Biochemist: The target is bacteriophage N4 adsorption protein B.

Target sequence: MELELSLVRSGLVSADDYVEALGRREEERPPLGQVAIEEGLLGVRQVLEVIRTQQLQSDRKFGEVAVEKGYLTSAQVATLLMHQQQRQRPVIDHLVELGSVTYEQIAQAAKKGARLNSPDHPTDESVAEPALA

Starting nanobody, numbered sequentially: EVQLVESGGGLVQPGGSLRLSCAASDYQYPIPLYGWYRQAPGKGREFVAAIENKGKTDYADSVKGRFTISRDNSKNTVYLQMNSLRAEDTAVYYCAALGLRNFNSLYWGQGTQVTVSS

The two are predicted to dock like this:
């Protein structure tokens, strides 16, 4: 069970604050093409050509198009999705910044959760990143 | 949404120069990636040059050494300096920009005509 959801269920964090924290985390997500340029895996032209293809072909993901064009392997896309996700802070950090909880309260809730349930730690972001970015 | 307005096109003799500008309006932060494309009569729109927010660039082989892309983030403007122009460069030139808020959107200007008399 996600710790953040348990905080909402117990009433320690309001649903409104949880939704706000999720939104703030999402705003931290860099576009996958930007990550690829910064890590030297794609050039700026390649990124533009992938995005142009996405614009012309509805519901295509950045990584899918990049692999189809031969610009990246599937393994490189998986690595980039992982690195993209690592550039976003956990929802917990946003809840603390909002003033919804303190890190001490979170630590106490995590101890209670560990005694009751196995920790399940993901923010379970889809690896098929919506190259919506 | 990002609105893009190109300017600087015109008629020029072979070997001449032009400088294209593209101003982005209604924008709150630096555009991460600009591009220039061009479309000659009866042909598809083709890549010319691109620049990202830290200054990394790329060019089509046909324009390398003659065209230079640059940007001024304080003005939200991208430029294309076109030197040693040839008849083959005659086209409508389009500015493109990647919008951060709409990750699936490449925004386009209306185009500016460049004519190199042959």
């Amino acid at each position: 069970m996600e710790l953040e959801l348990s905080l909402v269920r117990s009433g320690l964090v309001s649903a409104d604050d949880y939704v706000e924290a999720l939104g703030r985390r999402e705003e931290e997500r860099p576009p996958l093409g930007q990550v690829a340029i910064e890590e030297g895996l794609l050039g700026v032209r390649q990124v533009l050509e992938v995005i142009r293809t996405q614009q012309l072909q509805s519901d295509r993901k950045f990584g899918e198009v990049a692999v189809e064009k031969g610009y990246l392997t599937s393994a490189q896309v998986a690595t980039l999705l992982m690195h993209q996700q690592q550039r976003q802070r956990p929802v917990i950090d946003h809840l603390v910044e909002l003033g919804s909880v303190t890190y001490e309260q979170i630590a106490q809730a995590a101890k209670k959760g560990a005694r009751l349930n196995s920790p399940d730690h993901p923010t379970d972001e889809s690896v098929a990143e919506p190259a919506l970015a | 949404e990002v609105q893009l307005v190109e300017s600087g096109g015109g008629l020029v003799q072979p070997g001449g120069s032009l400088r294209l500008s593209c101003a982005a309006s209604d924008y709150q932060y630096p555009i991460p990636l600009y591009g220039w494309y061009r479309q000659a009569p009866g042909k598809g729109r083709e890549f010319v040059a691109a620049i990202e927010n830290k200054g990394k660039t790329d060019y089509a082989d046909s324009v390398k050494g003659r065209f230079t892309i640059s940007r001024d983030n304080s003005k939200n403007t991208v430029y294309l300096q076109m030197n040693s122009l040839r008849a083959e460069d005659t086209a409508v030139y389009y500015c493109a920009a990647l919008g951060l808020r709409n990750f699936n959107s490449l925004y386009w200007g209306q185009g500016t005509q460049v004519t190199v008399s042959s």

All structures and binding effects here are computed, not measured.

In what direction, if any, would L100->F/N104->S/L106->I move binding?

Structural biologist: Predicted binding stays put. In the binder's CDR3, I106 keeps leucine's contacts with target L48, R52 and Q55 and adds I51, but binder W108 loses its hydrogen bond to Q55. Binder positions 100 and 104 make little contact. The starting design remains the parent sequence.

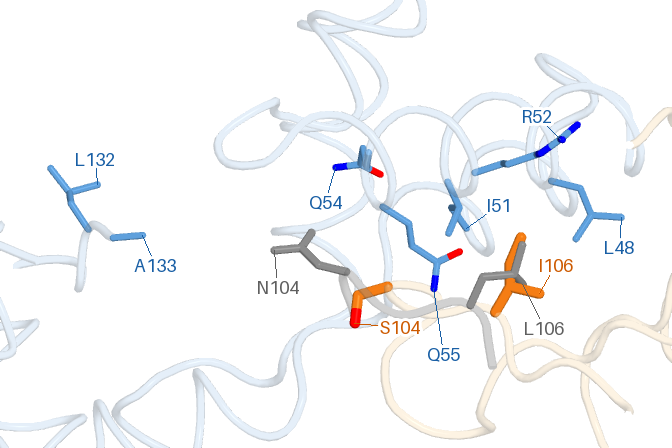
L106->I/N104->S near target L48, I51, R52 and Q55, with old side chains gray, new ones orange and target residues blue. Each close-up shows one of several predicted models, with close polar atoms joined by dashes; the description keeps to bonds found in a majority of the models.

Biochemist: Estimate whether Y34->F/K56->A/F103->L/L106->P improves, impairs or maintains binding.

Structural biologist: Likely impairs it severely, and no reliable complex emerges. In the parent sequence, K56 meets target V44, F103 meets target P31, and L106's backbone hydrogen-bonds to target Q55. Proline could disturb that backbone, but its effect isn't isolated.

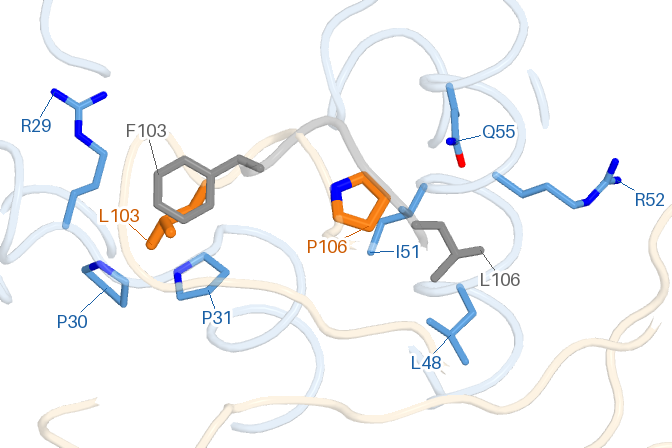
F103->L/L106->P with target P31, L48, R52 and Q55.

Biochemist: Is it true that L100->F/N104->S would leave binding unaffected?

Structural biologist: Yes, essentially, in the prediction. Binder residue 100 finds no lasting partner, and 104 trades a glancing contact with target Q54 for one with I51.

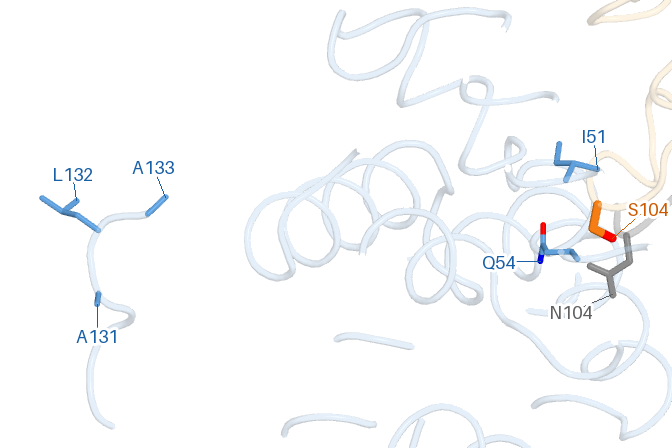
N104->S near target I51 and Q54.

Biochemist: Which way, if any, would Y34->V/L100->W/L106->Q move binding?

Structural biologist: Sharply downward, as modelled, with no dependable placement. Binder Y34 only grazed target L48, whereas L106 lay against target L48 and R52. Polar glutamine may suit that greasy patch poorly, though the other substitutions could contribute.

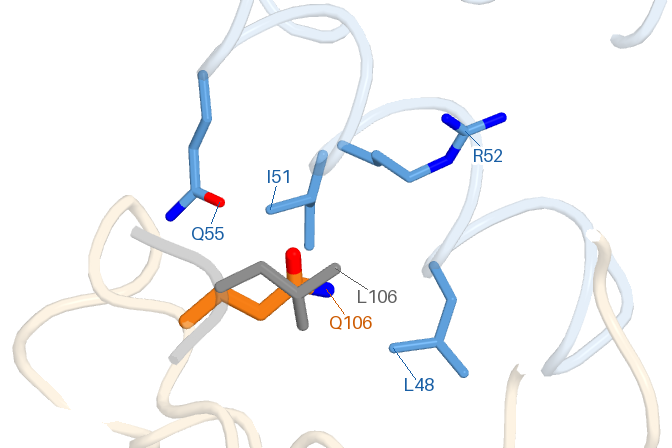
L106->Q with target L48, I51, R52 and Q55.

Biochemist: Does D58->L/N102->M/S105->H/L106->H improve, impair or maintain binding?

Structural biologist: It is predicted to impair it greatly. Binder D58 rested on target R45, and binder 106 again loses its aliphatic side chain. Either could matter, but the docking is too uncertain to tell.

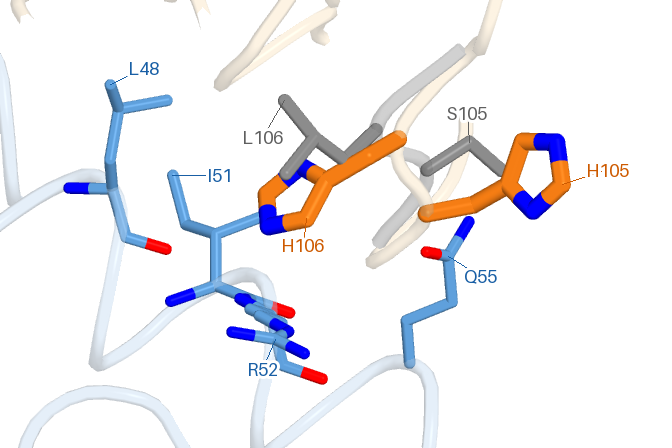
L106->H/S105->H laid onto the earlier pose, beside target L48, R52 and Q55.

Biochemist: Would L33->I/L100->F leave binding unaffected?

Structural biologist: No, predicted binding rises. In CDR1, I33 retains target V47 and L48 and also reaches V44, while binder D58 gains a hydrogen bond to target R45's backbone. F100 has no stable contact, so isoleucine's fit to this hydrophobic helix face seems the likelier cause. Both enter the parent sequence.

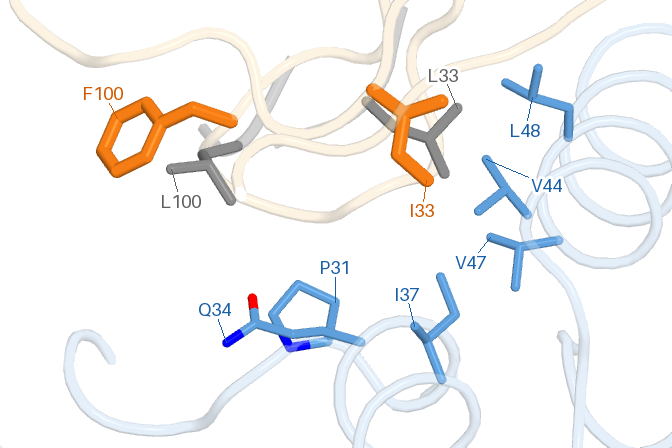
L33->I/L100->F with target P31, V44, V47 and L48.

Biochemist: In what direction would E52->T/L98->F/N102->L move binding?

Structural biologist: Downward, by prediction. Binder T52 and F98 keep their predecessors' respective partners, target V44 and I51. However, binder F103 leaves target P31, G33 and Q34, while binder F100 and R101 pick up target P31 and E27. Bulkier F98 might be rearranging the loop, but that is inference.

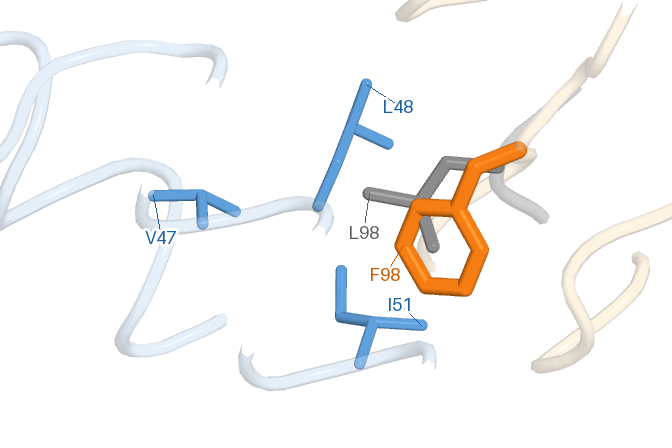
L98->F beside target V47, L48 and I51.

Biochemist: What is your estimate for G35->I/F103->T?

Structural biologist: Binding likely suffers heavily. Binder I35 presses on target L48, T103 gives up most of phenylalanine's contacts, and the nanobody shifts. Despite new contacts elsewhere, binder Y37 loses target E49 and R52, and binder I33 loses target L48. Filling the space beside glycine may displace the target helix.

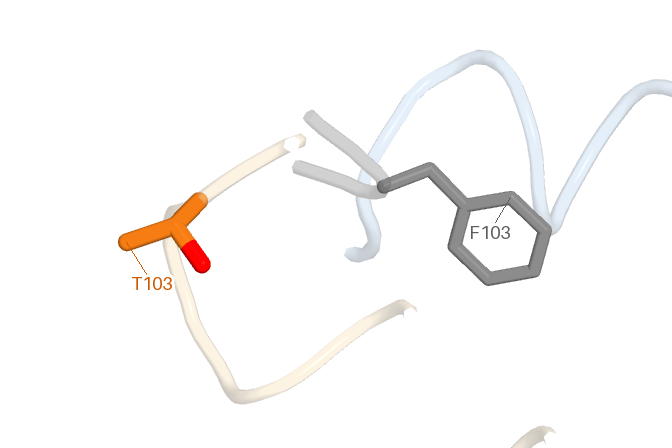
F103->T, with the old binder laid onto the new pose.

Biochemist: Is binding unaffected by I33->S/Y34->R/L98->I/F103->Y?

Structural biologist: No, computed binding drops steeply, leaving no trustworthy arrangement. Small, polar serine probably cannot cover target V44, V47 and L48 as binder I33 did, although any of the four substitutions could contribute.

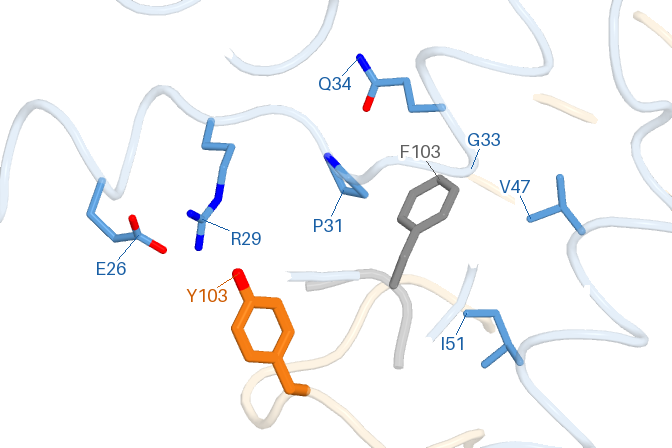
F103->Y laid onto the earlier pose, near target P31, G33, Q34 and V47.

Biochemist: Where would Y34->M/E52->N move binding?

Structural biologist: It stays about level in the prediction. Binder N52 sits on target V44 as glutamate did, so the charge seems dispensable. Binder 34 stops brushing target L48, and binder A50 slips off V44. The parent sequence stands.

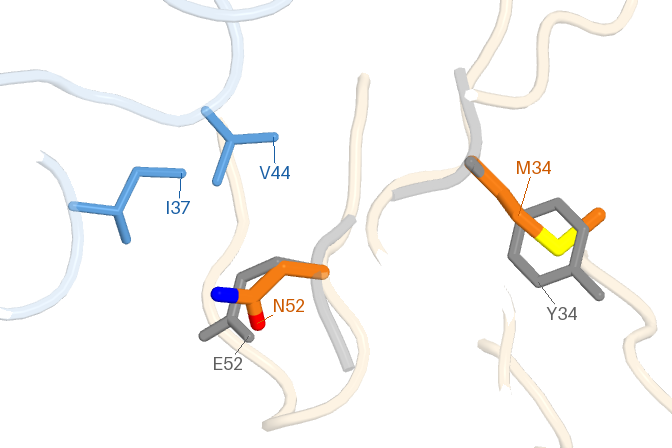
E52->N/Y34->M with target I37 and V44.

Biochemist: Estimate whether E52->N/S105->R/L106->I improves, impairs or maintains binding.

Structural biologist: Likely improves. Binder R105 lies against target Q55, which serine only skimmed, and binder I106 adds target L48 and I51. Binder N52 keeps target V44. E52->N and L106->I each appeared in neutral trials, so arginine or the combination may be responsible. All three are carried forward.

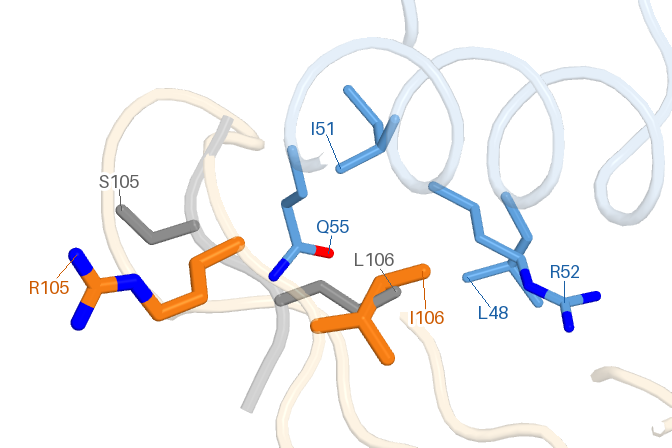
L106->I/S105->R with target L48, I51, R52 and Q55.

Biochemist: Is it true that P32->D/K56->L/T57->I/N104->S would leave binding unaffected?

Structural biologist: No, modelled binding rises. In CDR2, L56 keeps target V44 but drops I37, and an uncharged side chain may suit that nonpolar spot. Binder D32, I57 and S104 make little or no contact. Binder L98 gains target L48, while I33 loses target V47, so the contacts offer no clear explanation. All four join the parent sequence.

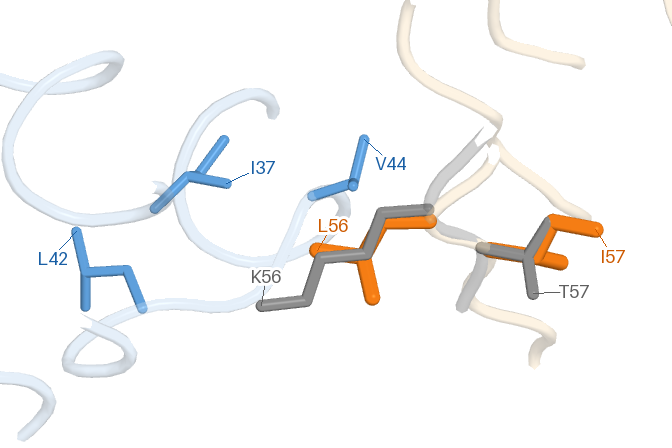
K56->L/T57->I near target I37, L42 and V44.

Biochemist: In what direction, if any, would K54->G/G99->L move binding?

Structural biologist: No real movement is predicted. Neither position engages the target, before or after. Binder F100 takes over target P31, G33 and Q34 from binder F103, apparently an even exchange. The parent sequence stays.

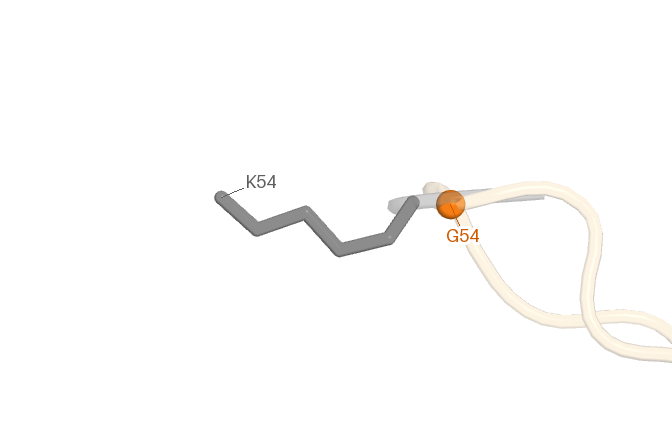
K54->G on the binder.

Biochemist: Does Q28->P/Y34->M/F103->G improve, impair or maintain binding?

Structural biologist: Likely maintains. Glycine abandons all of binder F103's contacts, but F100 moves onto target P31 and G33, perhaps compensating. Binder positions 28 and 34 stay off the interface. None is kept.

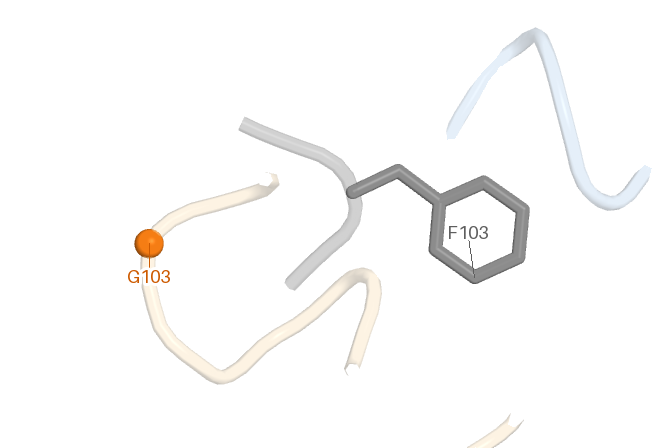
F103->G, with the old binder laid onto the new pose.

Biochemist: Would D32->E/F100->T/S104->N/I106->T leave binding unchanged?

Structural biologist: No, it is expected to drop. Binder T106 keeps the backbone hydrogen bond to target Q55 but loses isoleucine's packing against L48, I51, R52 and Q55. The binder's framework Y37 and R45 also release target R52. The other substituted positions only graze the target, so lost hydrophobic coverage at 106 is the plausible cause.

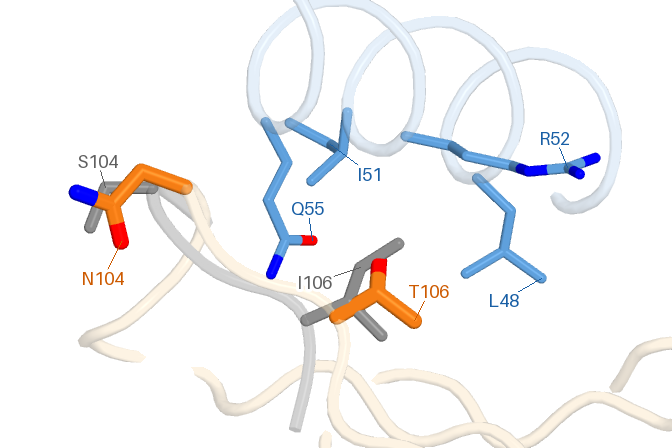
I106->T/S104->N with target L48, I51, R52 and Q55.

Biochemist: Which way would F100->H/R101->Y/F103->Y move binding?

Structural biologist: Neither way appreciably, as computed. Binder Y103 preserves phenylalanine's contacts. Binder 101 loses its hydrogen bond to target E27's backbone, while H100's backbone gains one to target Q34, possibly balancing it. The parent sequence is unchanged.

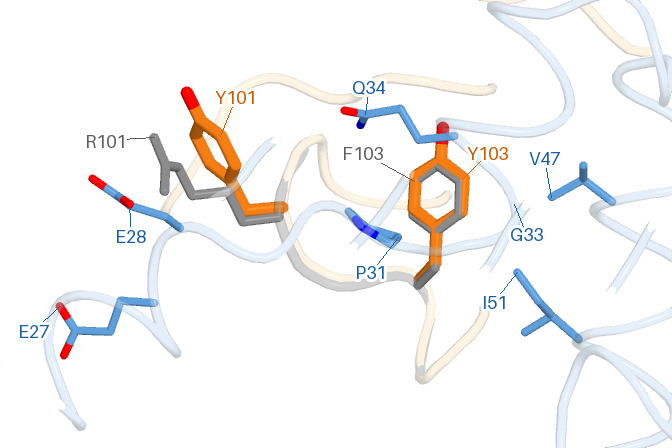
F103->Y/R101->Y near target E27, P31, Q34 and V47.

Biochemist: Estimate the effect of A50->P/N52->Q on binding.

Structural biologist: A large loss is predicted. Binder P50 adds target L48, but Q52 scarcely reaches target V44, and binder D58 loses its hydrogen bonds to the backbone of target V44 and R45. Proline may distort the strand supporting CDR2, though glutamine could share the blame.

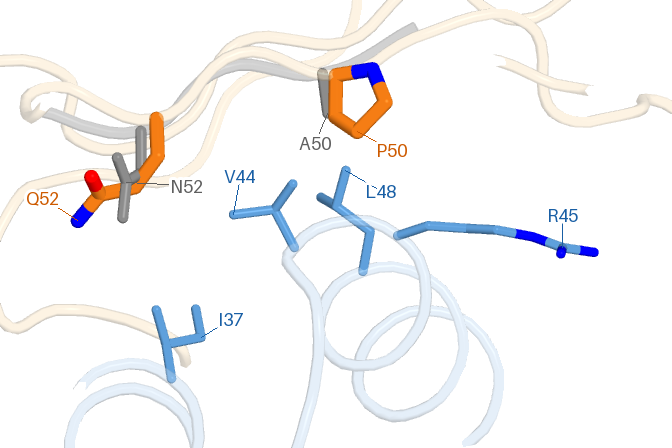
A50->P/N52->Q with target V44, R45 and L48.

Biochemist: Is it true that N52->F/L98->M/F103->Q would leave binding unaffected?

Structural biologist: Yes, predicted binding is much the same. Binder Q103 loses the ring's contacts, and M98 keeps target I51 but not L48. Perhaps offsetting this, binder F52 spans target I37 and V44, and binder K54 forms a salt bridge with target E38. These substitutions aren't retained.

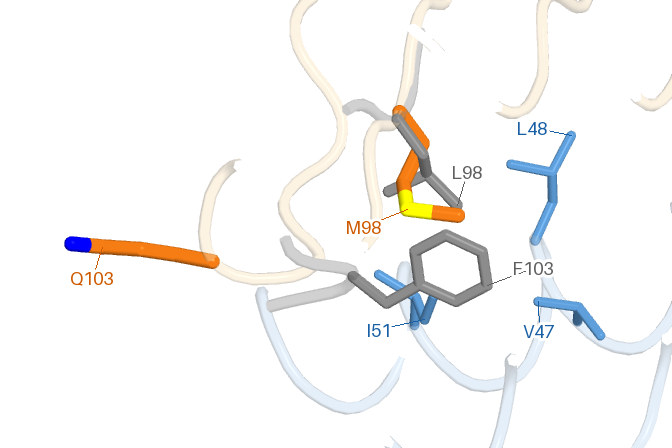
F103->Q/L98->M near target V47, L48 and I51, with the old binder laid onto the new pose.

Biochemist: Which design comes out best overall?

Structural biologist: The one carrying P32->D/L33->I/E52->N/K56->L/T57->I/L100->F/N104->S/S105->R/L106->I. Its predicted binding is far better than the starting design's, with moderate confidence in the interface.

Final sequence: EVQLVESGGGLVQPGGSLRLSCAASDYQYPIDIYGWYRQAPGKGREFVAAINNKGLIDYADSVKGRFTISRDNSKNTVYLQMNSLRAEDTAVYYCAALGFRNFSRIYWGQGTQVTVSS

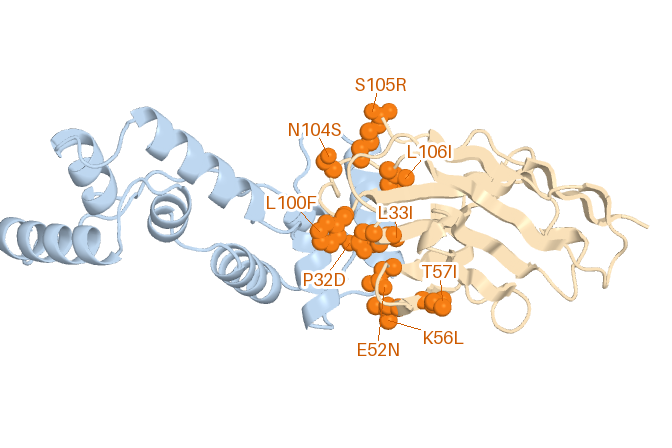
The final complex, with the target pale blue, the binder pale orange and substituted side chains as orange spheres.

Biochemist: What does this target want from a binder?

Structural biologist: The predictions favor aliphatic coverage of its helix from V44 to Q55. Binder I33 covers target V44 and L48, binder L98 covers target L48 and I51, and binder I106 extends to target R52 and Q55. The binder's A50, N52 and L56 surround target V44.

Hydrogen bonds border that patch: binder D58 to the backbone of target V44 and R45, binder Y37 to target E49, and the backbones of binder R45 and I106 to target R52 and Q55, respectively. Binder F103 covers the area around target P31, but seems replaceable when other contacts compensate.

The predictions disfavor polar residues or proline at binder 106, serine at 33, bulk at 35 and proline at 50. Each came with other substitutions, so these cautions remain inferences.